The target is an SRPBCC domain-containing protein from the Bacteroidota/Chlorobiota group.

Target sequence: MADINHRITIKASAKKIYELIATKEGIQKWLTKEDGWKIKGKENLGDTLLFYFGENHHEMRVSKLETNKEVKWDCTVGHPEWIGTSVTFIIESKGDENILHFAHKGWTKQTNFFKQCNQVWEGSLIDIKNVVEAK

Starting nanobody binder, numbered sequentially along its chain: QVQLVESGGGLVQAEGSLRLSCLVSGDLLSYMTAGWYRQAPGKQREFVARIDYEDKIKYADSVRGRFTISKDNSKKTLYLQMGSLQPEDTAVYYCRLSFMRSYWGQGTQVTVSS

Modelled complex:
Amino acid sequence: MADINHRITIKASAKKIYELIATKEGIQKWLTKEDGWKIKGKENLGDTLLFYFGENHHEMRVSKLETNKEVKWDCTVGHPEWIGTSVTFIIESKGDENILHFAHKGWTKQTNFFKQCNQVWEGSLIDIKNVVEAK
Amino acid sequence: QVQLVESGGGLVQAEGSLRLSCLVSGDLLSYMTAGWYRQAPGKQREFVARIDYEDKIKYADSVRGRFTISKDNSKKTLYLQMGSLQPEDTAVYYCRLSFMRSYWGQGTQVTVSS
């Protein structure tokens, strides 16, 4: 078992960060990088988000929602190496700033695909920071 | 770093055949969706063929029956076998690899003369 872990300090409220990771509109601002890529489905606890990257999609079940604190997705349909993994975002208050803790847990091997996803997720946290800190 | 290198383009007479190759860095070909796109002068880039990470294949209608996409994971290479080539197949052909991000090769020119 292997996990991808990243963290980043963000100069924004927990509420603004949470909206980027907990809503379809928010997720679309940092995750969908090309025209035609989109987020569908429902974002409530127990519902499924559908992430479309061109012709492929992933189904991510929302397994945890704690307002302004935590979001968790479980991958149920998609790439074979993603199925059974989970993605977590945890917001930790640190004075006037927040630390966003990211994990993509439950990988069976550290393949070159795992390493590529690790790099993509690191860039995604930077994108989240840039979006939420923009004026 | 993801790198894609196309080869095999060139000049060919109508009704001829050509095989394109795309060398993919690392073992990423077996994990990601791979495909071919093309762009003719004055046109937008268009889909030609793809093979996904579960080996599901799709072709554009304009090439179905004439082109065959394949891959060899041990050689880290994606192929496009092009047969019954016509002047309208003249284009720069691009290799694409995608999962959460898209990666493109530099392209290889295919020119079909009458």
């Amino acid at each position: 078992m292997a996990d991808i872990n990243h963290r980043i300090t963000i100069k924004a409220s927990a509420k603004k960060i949470y909206e980027l990771i907990a809503t379809k509109e928010g997720i679309q601002k940092w995750l969908t990088k090309e025209d035609g890529w989109k987020i569908k489905g429902k974002e409530n606890l127990g519902d499924t988000l559908l992430f479309y990257f061109g012709e492929n999609h992933h189904e991510m079940r929302v397994s945890k929602l704690e307002t302004n604190k935590e979001v968790k997705w479980d991958c149920t349909v998609g790439h074979p190496e993603w199925i059974g993994t989970s993605v977590t975002f945890i917001i930790e208050s640190k004075g006037d700033e927040n630390i966003l803790h990211f994990a993509h847990k439950g990988w069976t091997k550290q393949t070159n695909f795992f390493k590529q996803c690790n790099q993509v997720w690191e860039g995604s946290l930077i994108d989240i920071k840039n979006v939420v800190e923009a004026k | 770093q993801v790198q894609l290198v196309e080869s095999g383009g060139g000049l060919v007479q109508a009704e001829g055949s050509l095989r394109l190759s795309c060398l993919v860095s690392g073992d990423l070909l077996s994990y990601m969706t791979a495909g071919w796109y093309r762009q003719a002068p004055g046109k937008q880039r268009e889909f030609v063929a793809r093979i996904d990470y579960e080996d599901k294949i799709k072709y554009a209608d304009s090439v179905r029956g004439r082109f065959t996409i394949s891959k060899d994971n041990s050689k880290k290479t994606l192929y496009l076998q092009m047969g019954s080539l016509q002047p309208e197949d003249t284009a720069v052909y691009y290799c694409r690899l995608s999962f959460m991000r898209s990666y493109w090769g530099q392209g290889t020119q295919v020119t079909v003369s009458s």

All structures here are computed models, and the binding outcomes are predictions drawn from them, not measurements.

Q: Would the mutant changing binder phenylalanine 99 to leucine be predicted to bind less well than its parent, the starting design?

A: Yes, far less well. Phe99, in CDR3, nestles among the target's His58, His79, Trp82, Phe113 and Cys117. This largely aromatic pocket probably favors a broad, flat ring, though the mutant cannot be placed reliably enough to show what leucine does there. Phe99 stays.

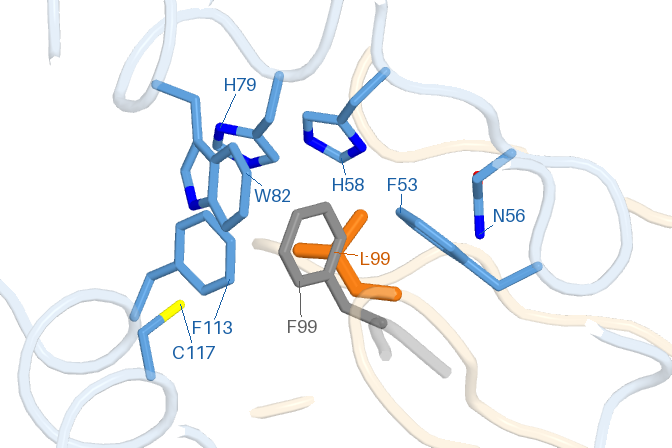
Phenylalanine 99 to leucine, with the old side chain gray, the new one orange, and target residues including His58, His79, Trp82 and Phe113 blue. Dashes in these pictures mark polar contacts in a single prediction; the text counts only contacts that most of the models share.

Q: Is changing binder threonine 33 to asparagine expected to leave the target more firmly bound?

A: No, far less firmly. In the parent, Thr33 of CDR1 hydrogen-bonds to target Asn56. Asparagine can also form hydrogen bonds, so its longer shape may be the difficulty, but there is no dependable model of this complex to check. The replacement is dropped.

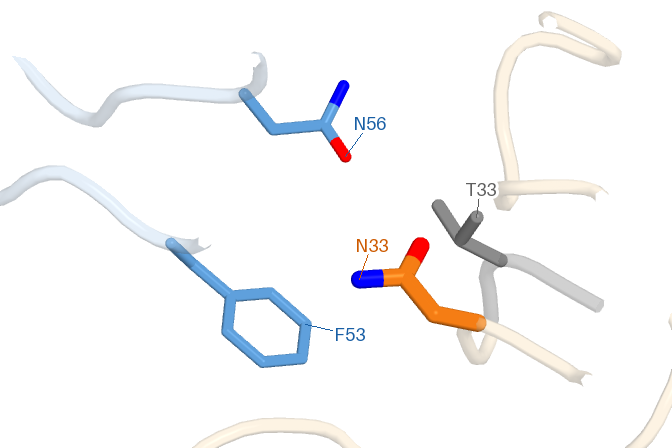
Threonine 33 to asparagine, beside target Phe53 and Asn56.

Q: In what direction, if any, would changing binder tyrosine 53 to histidine move predicted binding?

A: Sharply downward. Tyr53, in CDR2, lies against target His79 and Pro80. Aromatic rings stack well on proline, and the smaller, more polar histidine may cover this surface poorly, although the mutant's position on the target is uncertain. Tyr53 stays.

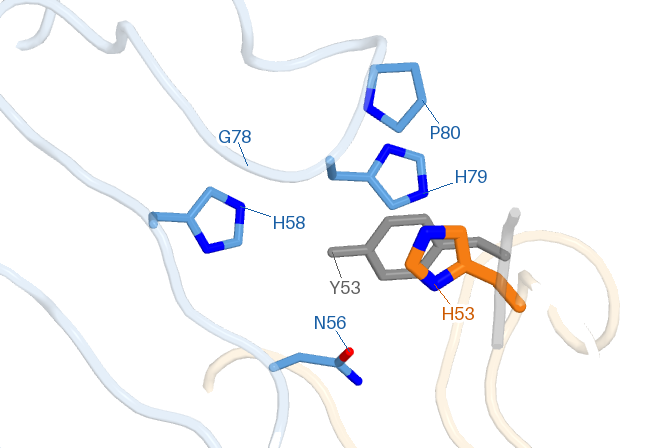
Tyrosine 53 to histidine, near target Gly78, His79 and Pro80.

Q: With binder serine 102 changed to glycine, is modelled binding tightened or loosened?

A: Loosened, by the look of it. Ser102 in CDR3 hydrogen-bonds to target Glu34, whereas glycine only grazes target Thr32. The binder shifts: its Tyr37 reaches target Glu34 and Asp35, but its Leu28 leaves target Asn112, and its Tyr31 loses a backbone hydrogen bond to target His79. The serine hydroxyl may help hold the binder in register, and Ser102 is retained.

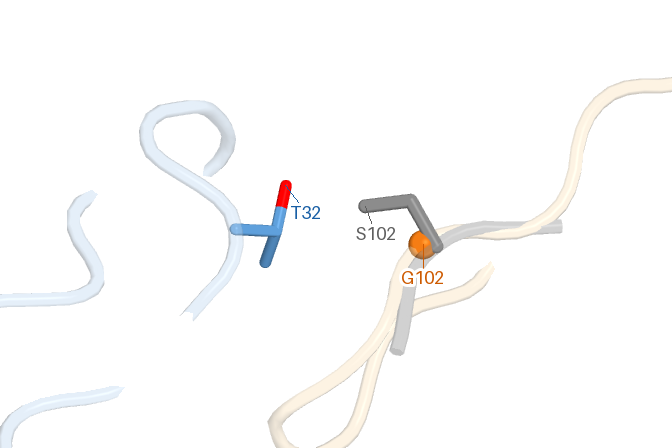
Serine 102 to glycine, near target Thr32, with the old binder laid onto the new pose.

Q: Would the mutant changing binder tyrosine 31 to serine be predicted to bind less well than the parent?

A: No, it is predicted to bind better. Tyr31 in CDR1 rests against target His79, Glu81, Thr111 and Phe113. Serine keeps only the packing with Phe113, along with the backbone hydrogen bond to His79. Perhaps the backbone does the useful work here and the large ring crowds it. This mutant becomes the parent.

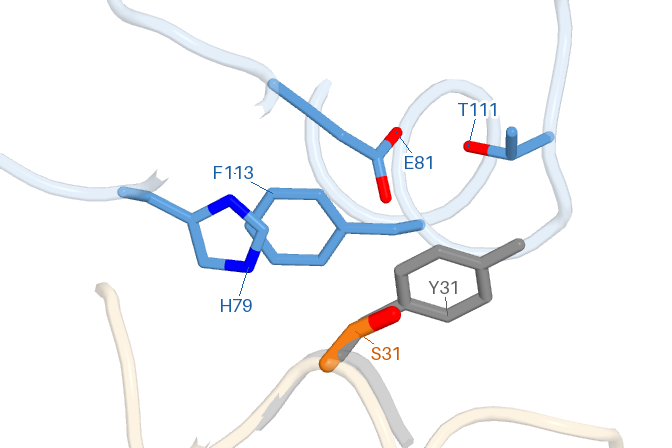
Tyrosine 31 to serine, with target His79, Glu81, Thr111 and Phe113.

Q: Is changing binder arginine 101 to isoleucine expected to leave the target more firmly bound?

A: No, less firmly. In this parent, Arg101 of CDR3 leans on target Val120, hydrogen-bonds to target Ser124 and forms a salt bridge with target Asp127. Isoleucine preserves only the nonpolar contact with Val120. A new salt bridge from binder Lys58 to target Glu55 apparently cannot compensate, and Arg101 stays.

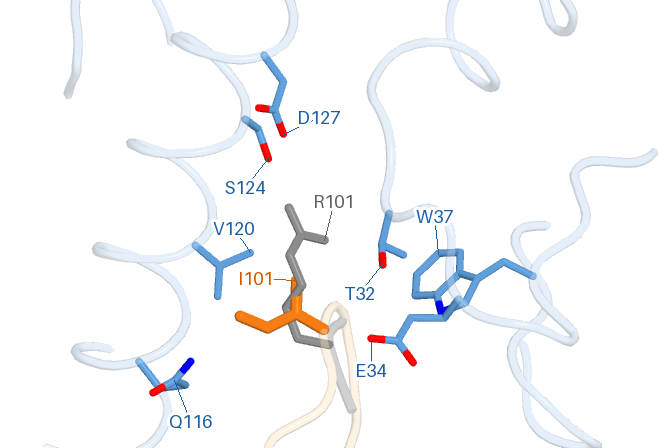
Arginine 101 to isoleucine, with target Val120, Ser124 and Asp127.

Q: In what direction, if any, would changing binder tyrosine 103 to histidine move predicted binding?

A: In neither; it stays about level. Histidine preserves this CDR3 position's hydrogen bond to target Gln116, which may be all that is needed. Other contacts are traded: binder Asp52 takes over from Thr33 in bonding to target Asn56, for example. With no clear gain, the parent keeps Tyr103.

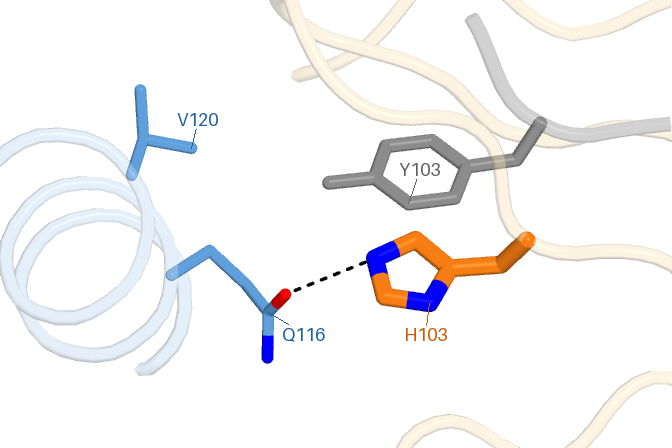
Tyrosine 103 to histidine, beside target Gln116 and Val120.

Q: With binder leucine 28 changed to tyrosine, is modelled binding tightened or loosened?

A: Greatly loosened, it appears. Leu28 in CDR1 sits against target Asn112 and Gln116, and so does tyrosine, so the contacts do not explain the drop. The bulkier ring may simply fit less comfortably. Leu28 stays.

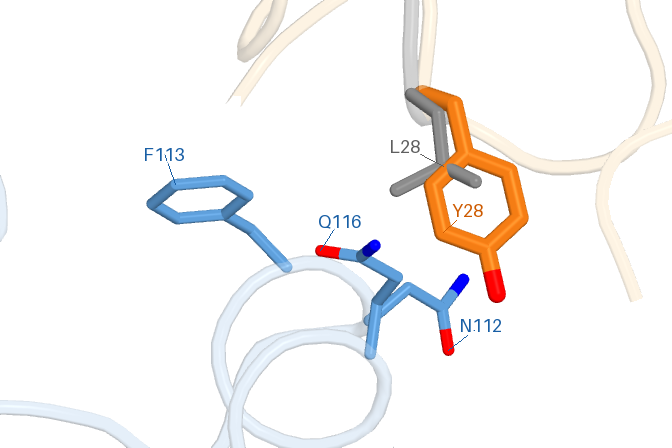
Leucine 28 to tyrosine, with target Asn112, Phe113 and Gln116.

Q: Would the mutant changing binder leucine 28 to asparagine be predicted to bind less well than the parent?

A: Yes, far less well. Asparagine merely brushes target Asn112, Phe113 and Gln116. Neighboring binder residues gain hydrogen bonds, but binder Arg101 loses its bond to target Ser124. Taken with the tyrosine result, this suggests a preference for a medium-sized, nonpolar side chain. The parent is unchanged.

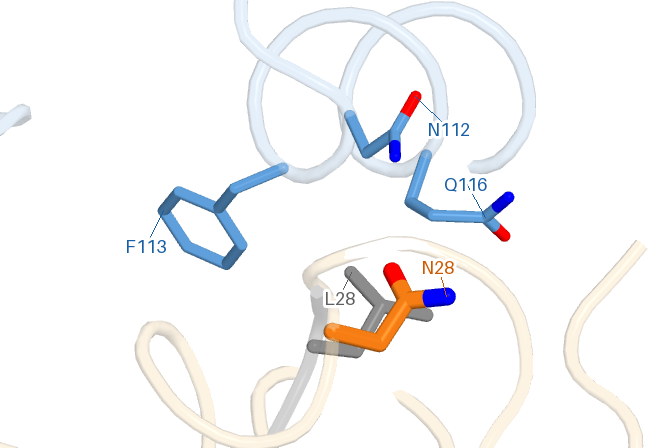
Leucine 28 to asparagine, with target Asn112, Phe113 and Gln116.

Q: Is changing binder methionine 32 to tryptophan expected to leave the target more firmly bound?

A: No, much less firmly. Both side chains meet target Phe113 from CDR1, so the contacts offer no explanation. Flexible methionine may settle into a space that a large, rigid indole cannot. Met32 is retained.

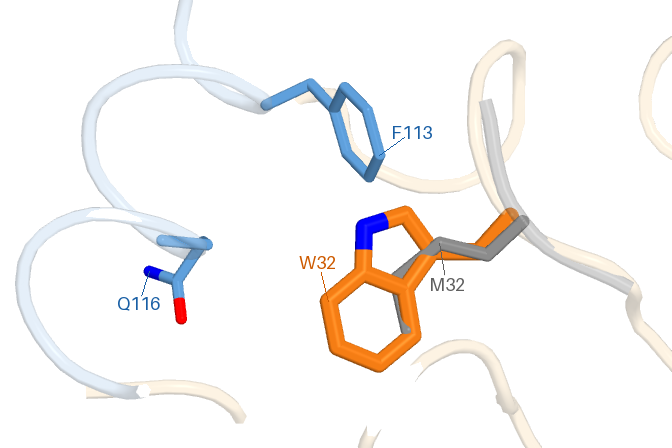
Methionine 32 to tryptophan, beside target Phe113 and Gln116.

Q: In what direction, if any, would changing binder tyrosine 103 to valine move predicted binding?

A: Downward. Valine scarcely reaches target Gln116, and its side chain cannot make the parent's hydrogen bond. The contacts lost elsewhere, such as binder Thr33 with target Asn56, also vanish in the histidine mutant at no net cost. That points to the Gln116 bond as the likely difference. Tyr103 stays.

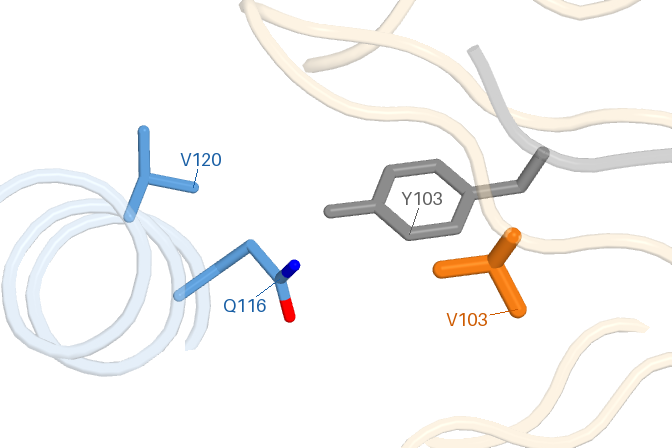
Tyrosine 103 to valine, beside target Gln116 and Val120.

Q: With binder arginine 101 changed to histidine, is modelled binding tightened or loosened?

A: Loosened, seemingly. Like isoleucine, histidine holds on to target Val120 but gives up target Ser124 and Asp127. It is shorter than arginine and mostly uncharged, which suggests that polarity is not enough without reach and positive charge. The replacement is dropped.

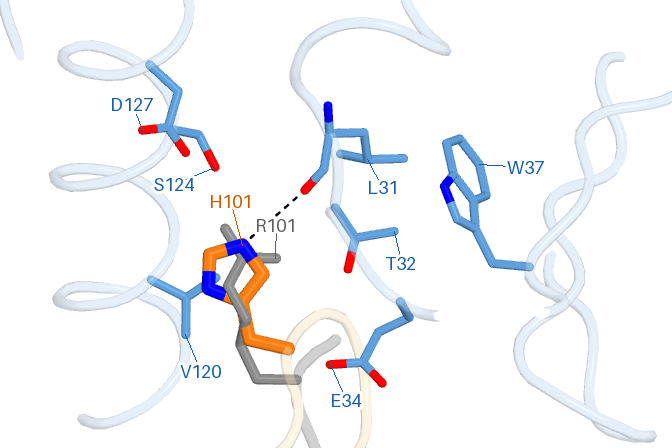
Arginine 101 to histidine, with target Val120, Ser124 and Asp127.

Q: Would the mutant changing binder glutamate 54 to leucine be predicted to bind less well than the parent?

A: No, it is predicted to bind better. Glu54 in CDR2 has no lasting target contact in the parent, and leucine only skims target Pro80. Elsewhere, binder Ser102 gains a backbone hydrogen bond to target Glu34. The local contacts explain little, but removing a negative charge may help against a site bearing Glu55 and Glu81. This mutant, carrying Ser31 and Leu54, becomes the parent.

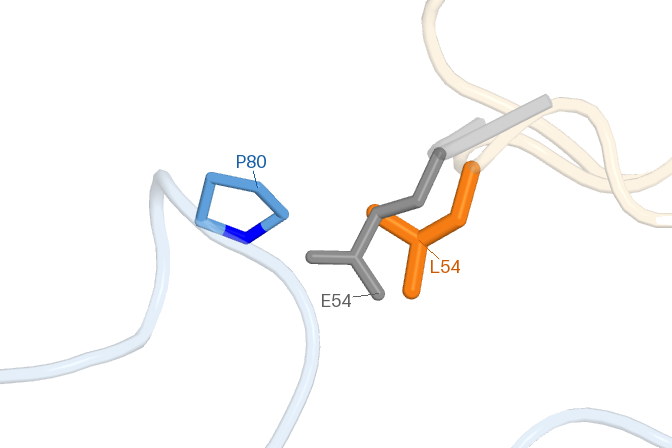
Glutamate 54 to leucine, near target Pro80.

Q: In this new parent, is changing binder phenylalanine 99 to leucine expected to leave the target more firmly bound?

A: No, far less firmly, as before. Leucine keeps target His79 and Phe113 and picks up target Phe53, but loses target His58 and Trp82. Binder Arg101 also lets go of the target's Ser124, Asp127 and Leu31 backbone. The ring seems both to fill the pocket and to steady CDR3, and Phe99 stays.

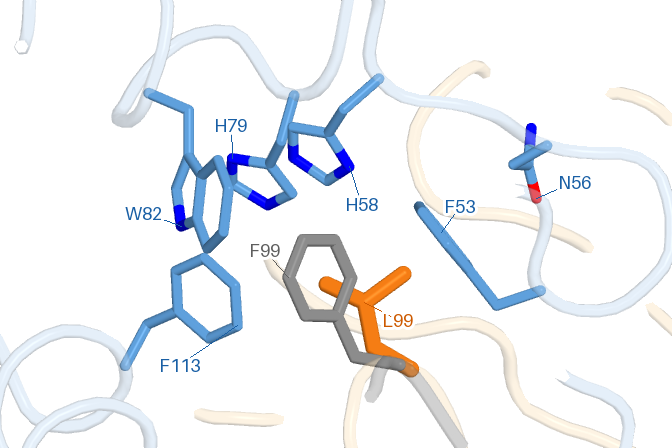
Phenylalanine 99 to leucine, among target Phe53, His58, His79, Trp82 and Phe113.

Q: In what direction, if any, would changing binder methionine 100 to leucine move predicted binding?

A: Steeply downward. Met100 in CDR3 reaches into a hydrophobic pocket formed by target Phe53, Trp82, Val120 and Trp121. Leucine loses Phe53 and Trp121 and meets target Trp37 instead. Both side chains are nonpolar, so methionine's long, unbranched shape is probably what matters. Met100 is retained.

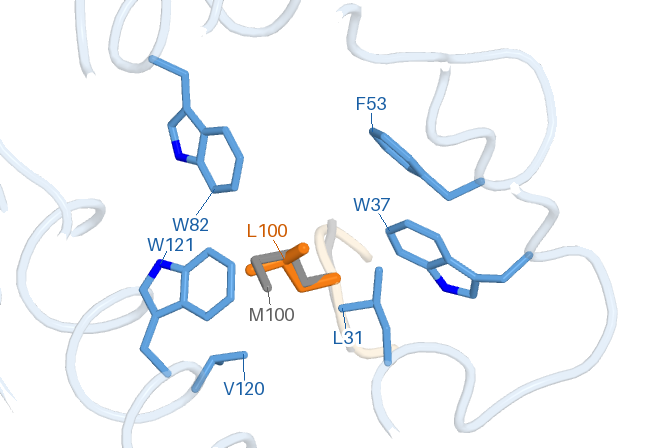
Methionine 100 to leucine, among target Trp37, Phe53, Trp82, Val120 and Trp121.

Q: With binder leucine 28 changed to tyrosine in the parent carrying Leu54, is modelled binding tightened or loosened?

A: Greatly loosened again, by the look of it. Tyrosine leaves target Asn112 to lie against target Gln116 and hydrogen-bond to target Gln119. The binder moves, and its Ser31, Met32 and Thr33 lose their respective links to target His79, Phe113 and Asn56. Making room for the ring appears to unseat CDR1. Leu28 stays.

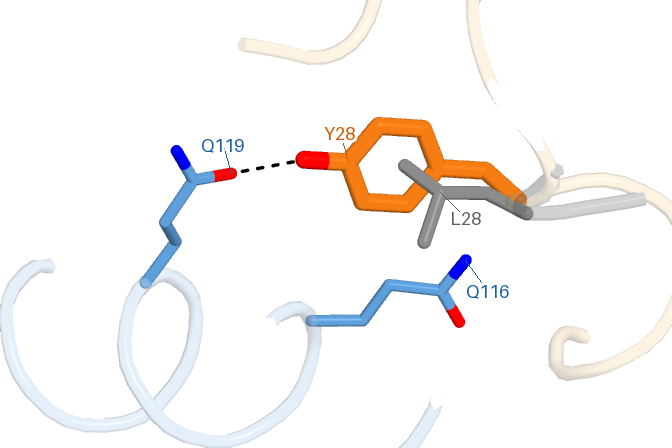
Leucine 28 to tyrosine, near target Gln116 and Gln119, with the old binder laid onto the new pose.

Q: Would the mutant changing binder tyrosine 53 to isoleucine be predicted to bind less well than the parent?

A: Yes, far less well. Isoleucine keeps target His79 but trades target Pro80 for Phe53 and Phe113. The binder repositions, breaking contacts made by its Leu28, Ser31 and Met32. Since histidine also fares poorly here, a large aromatic ring against Pro80 is probably preferred. The parent keeps Tyr53.

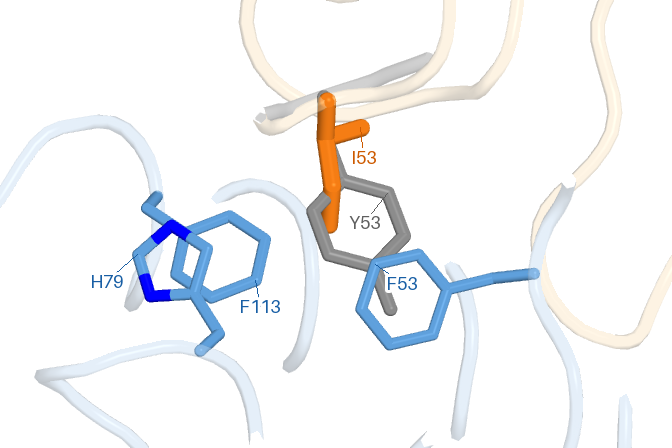
Tyrosine 53 to isoleucine, near target Phe53, His79 and Phe113, with the old binder laid onto the new pose.

The best design overall combines tyrosine 31 to serine with glutamate 54 to leucine, and is predicted to bind far better than the starting nanobody, through a confidently modelled interface.

Final sequence: QVQLVESGGGLVQAEGSLRLSCLVSGDLLSSMTAGWYRQAPGKQREFVARIDYLDKIKYADSVRGRFTISKDNSKKTLYLQMGSLQPEDTAVYYCRLSFMRSYWGQGTQVTVSS

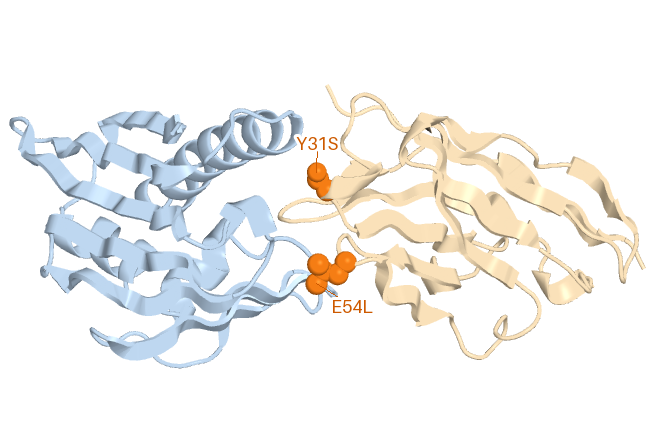
The whole final complex, with the target pale blue, the binder pale orange, and the side chains of binder Ser31 and Leu54 as orange spheres.

The predictions favor a binder whose CDR3 fills the target's aromatic pockets, with Phe99 against target His58, His79, Trp82 and Phe113, and unbranched Met100 reaching target Phe53 and Trp121. Around this core they favor polar partners: long, positive Arg101 for target Ser124 and Asp127, Ser102 for target Glu34, and tyrosine or histidine at 103 for target Gln116.

In the binder's other loops, they favor medium-sized, nonpolar Leu28, small Ser31, flexible Met32, compact Thr33, the broad ring of Tyr53, and leucine over glutamate at 54. They argue against bulky rings at binder positions 28, 31 and 32, asparagine at 28 or 33, smaller side chains at 53, and removing the polar contacts of 101 to 103. Even leucine, a seemingly conservative replacement at 99 or 100, carries a large predicted cost.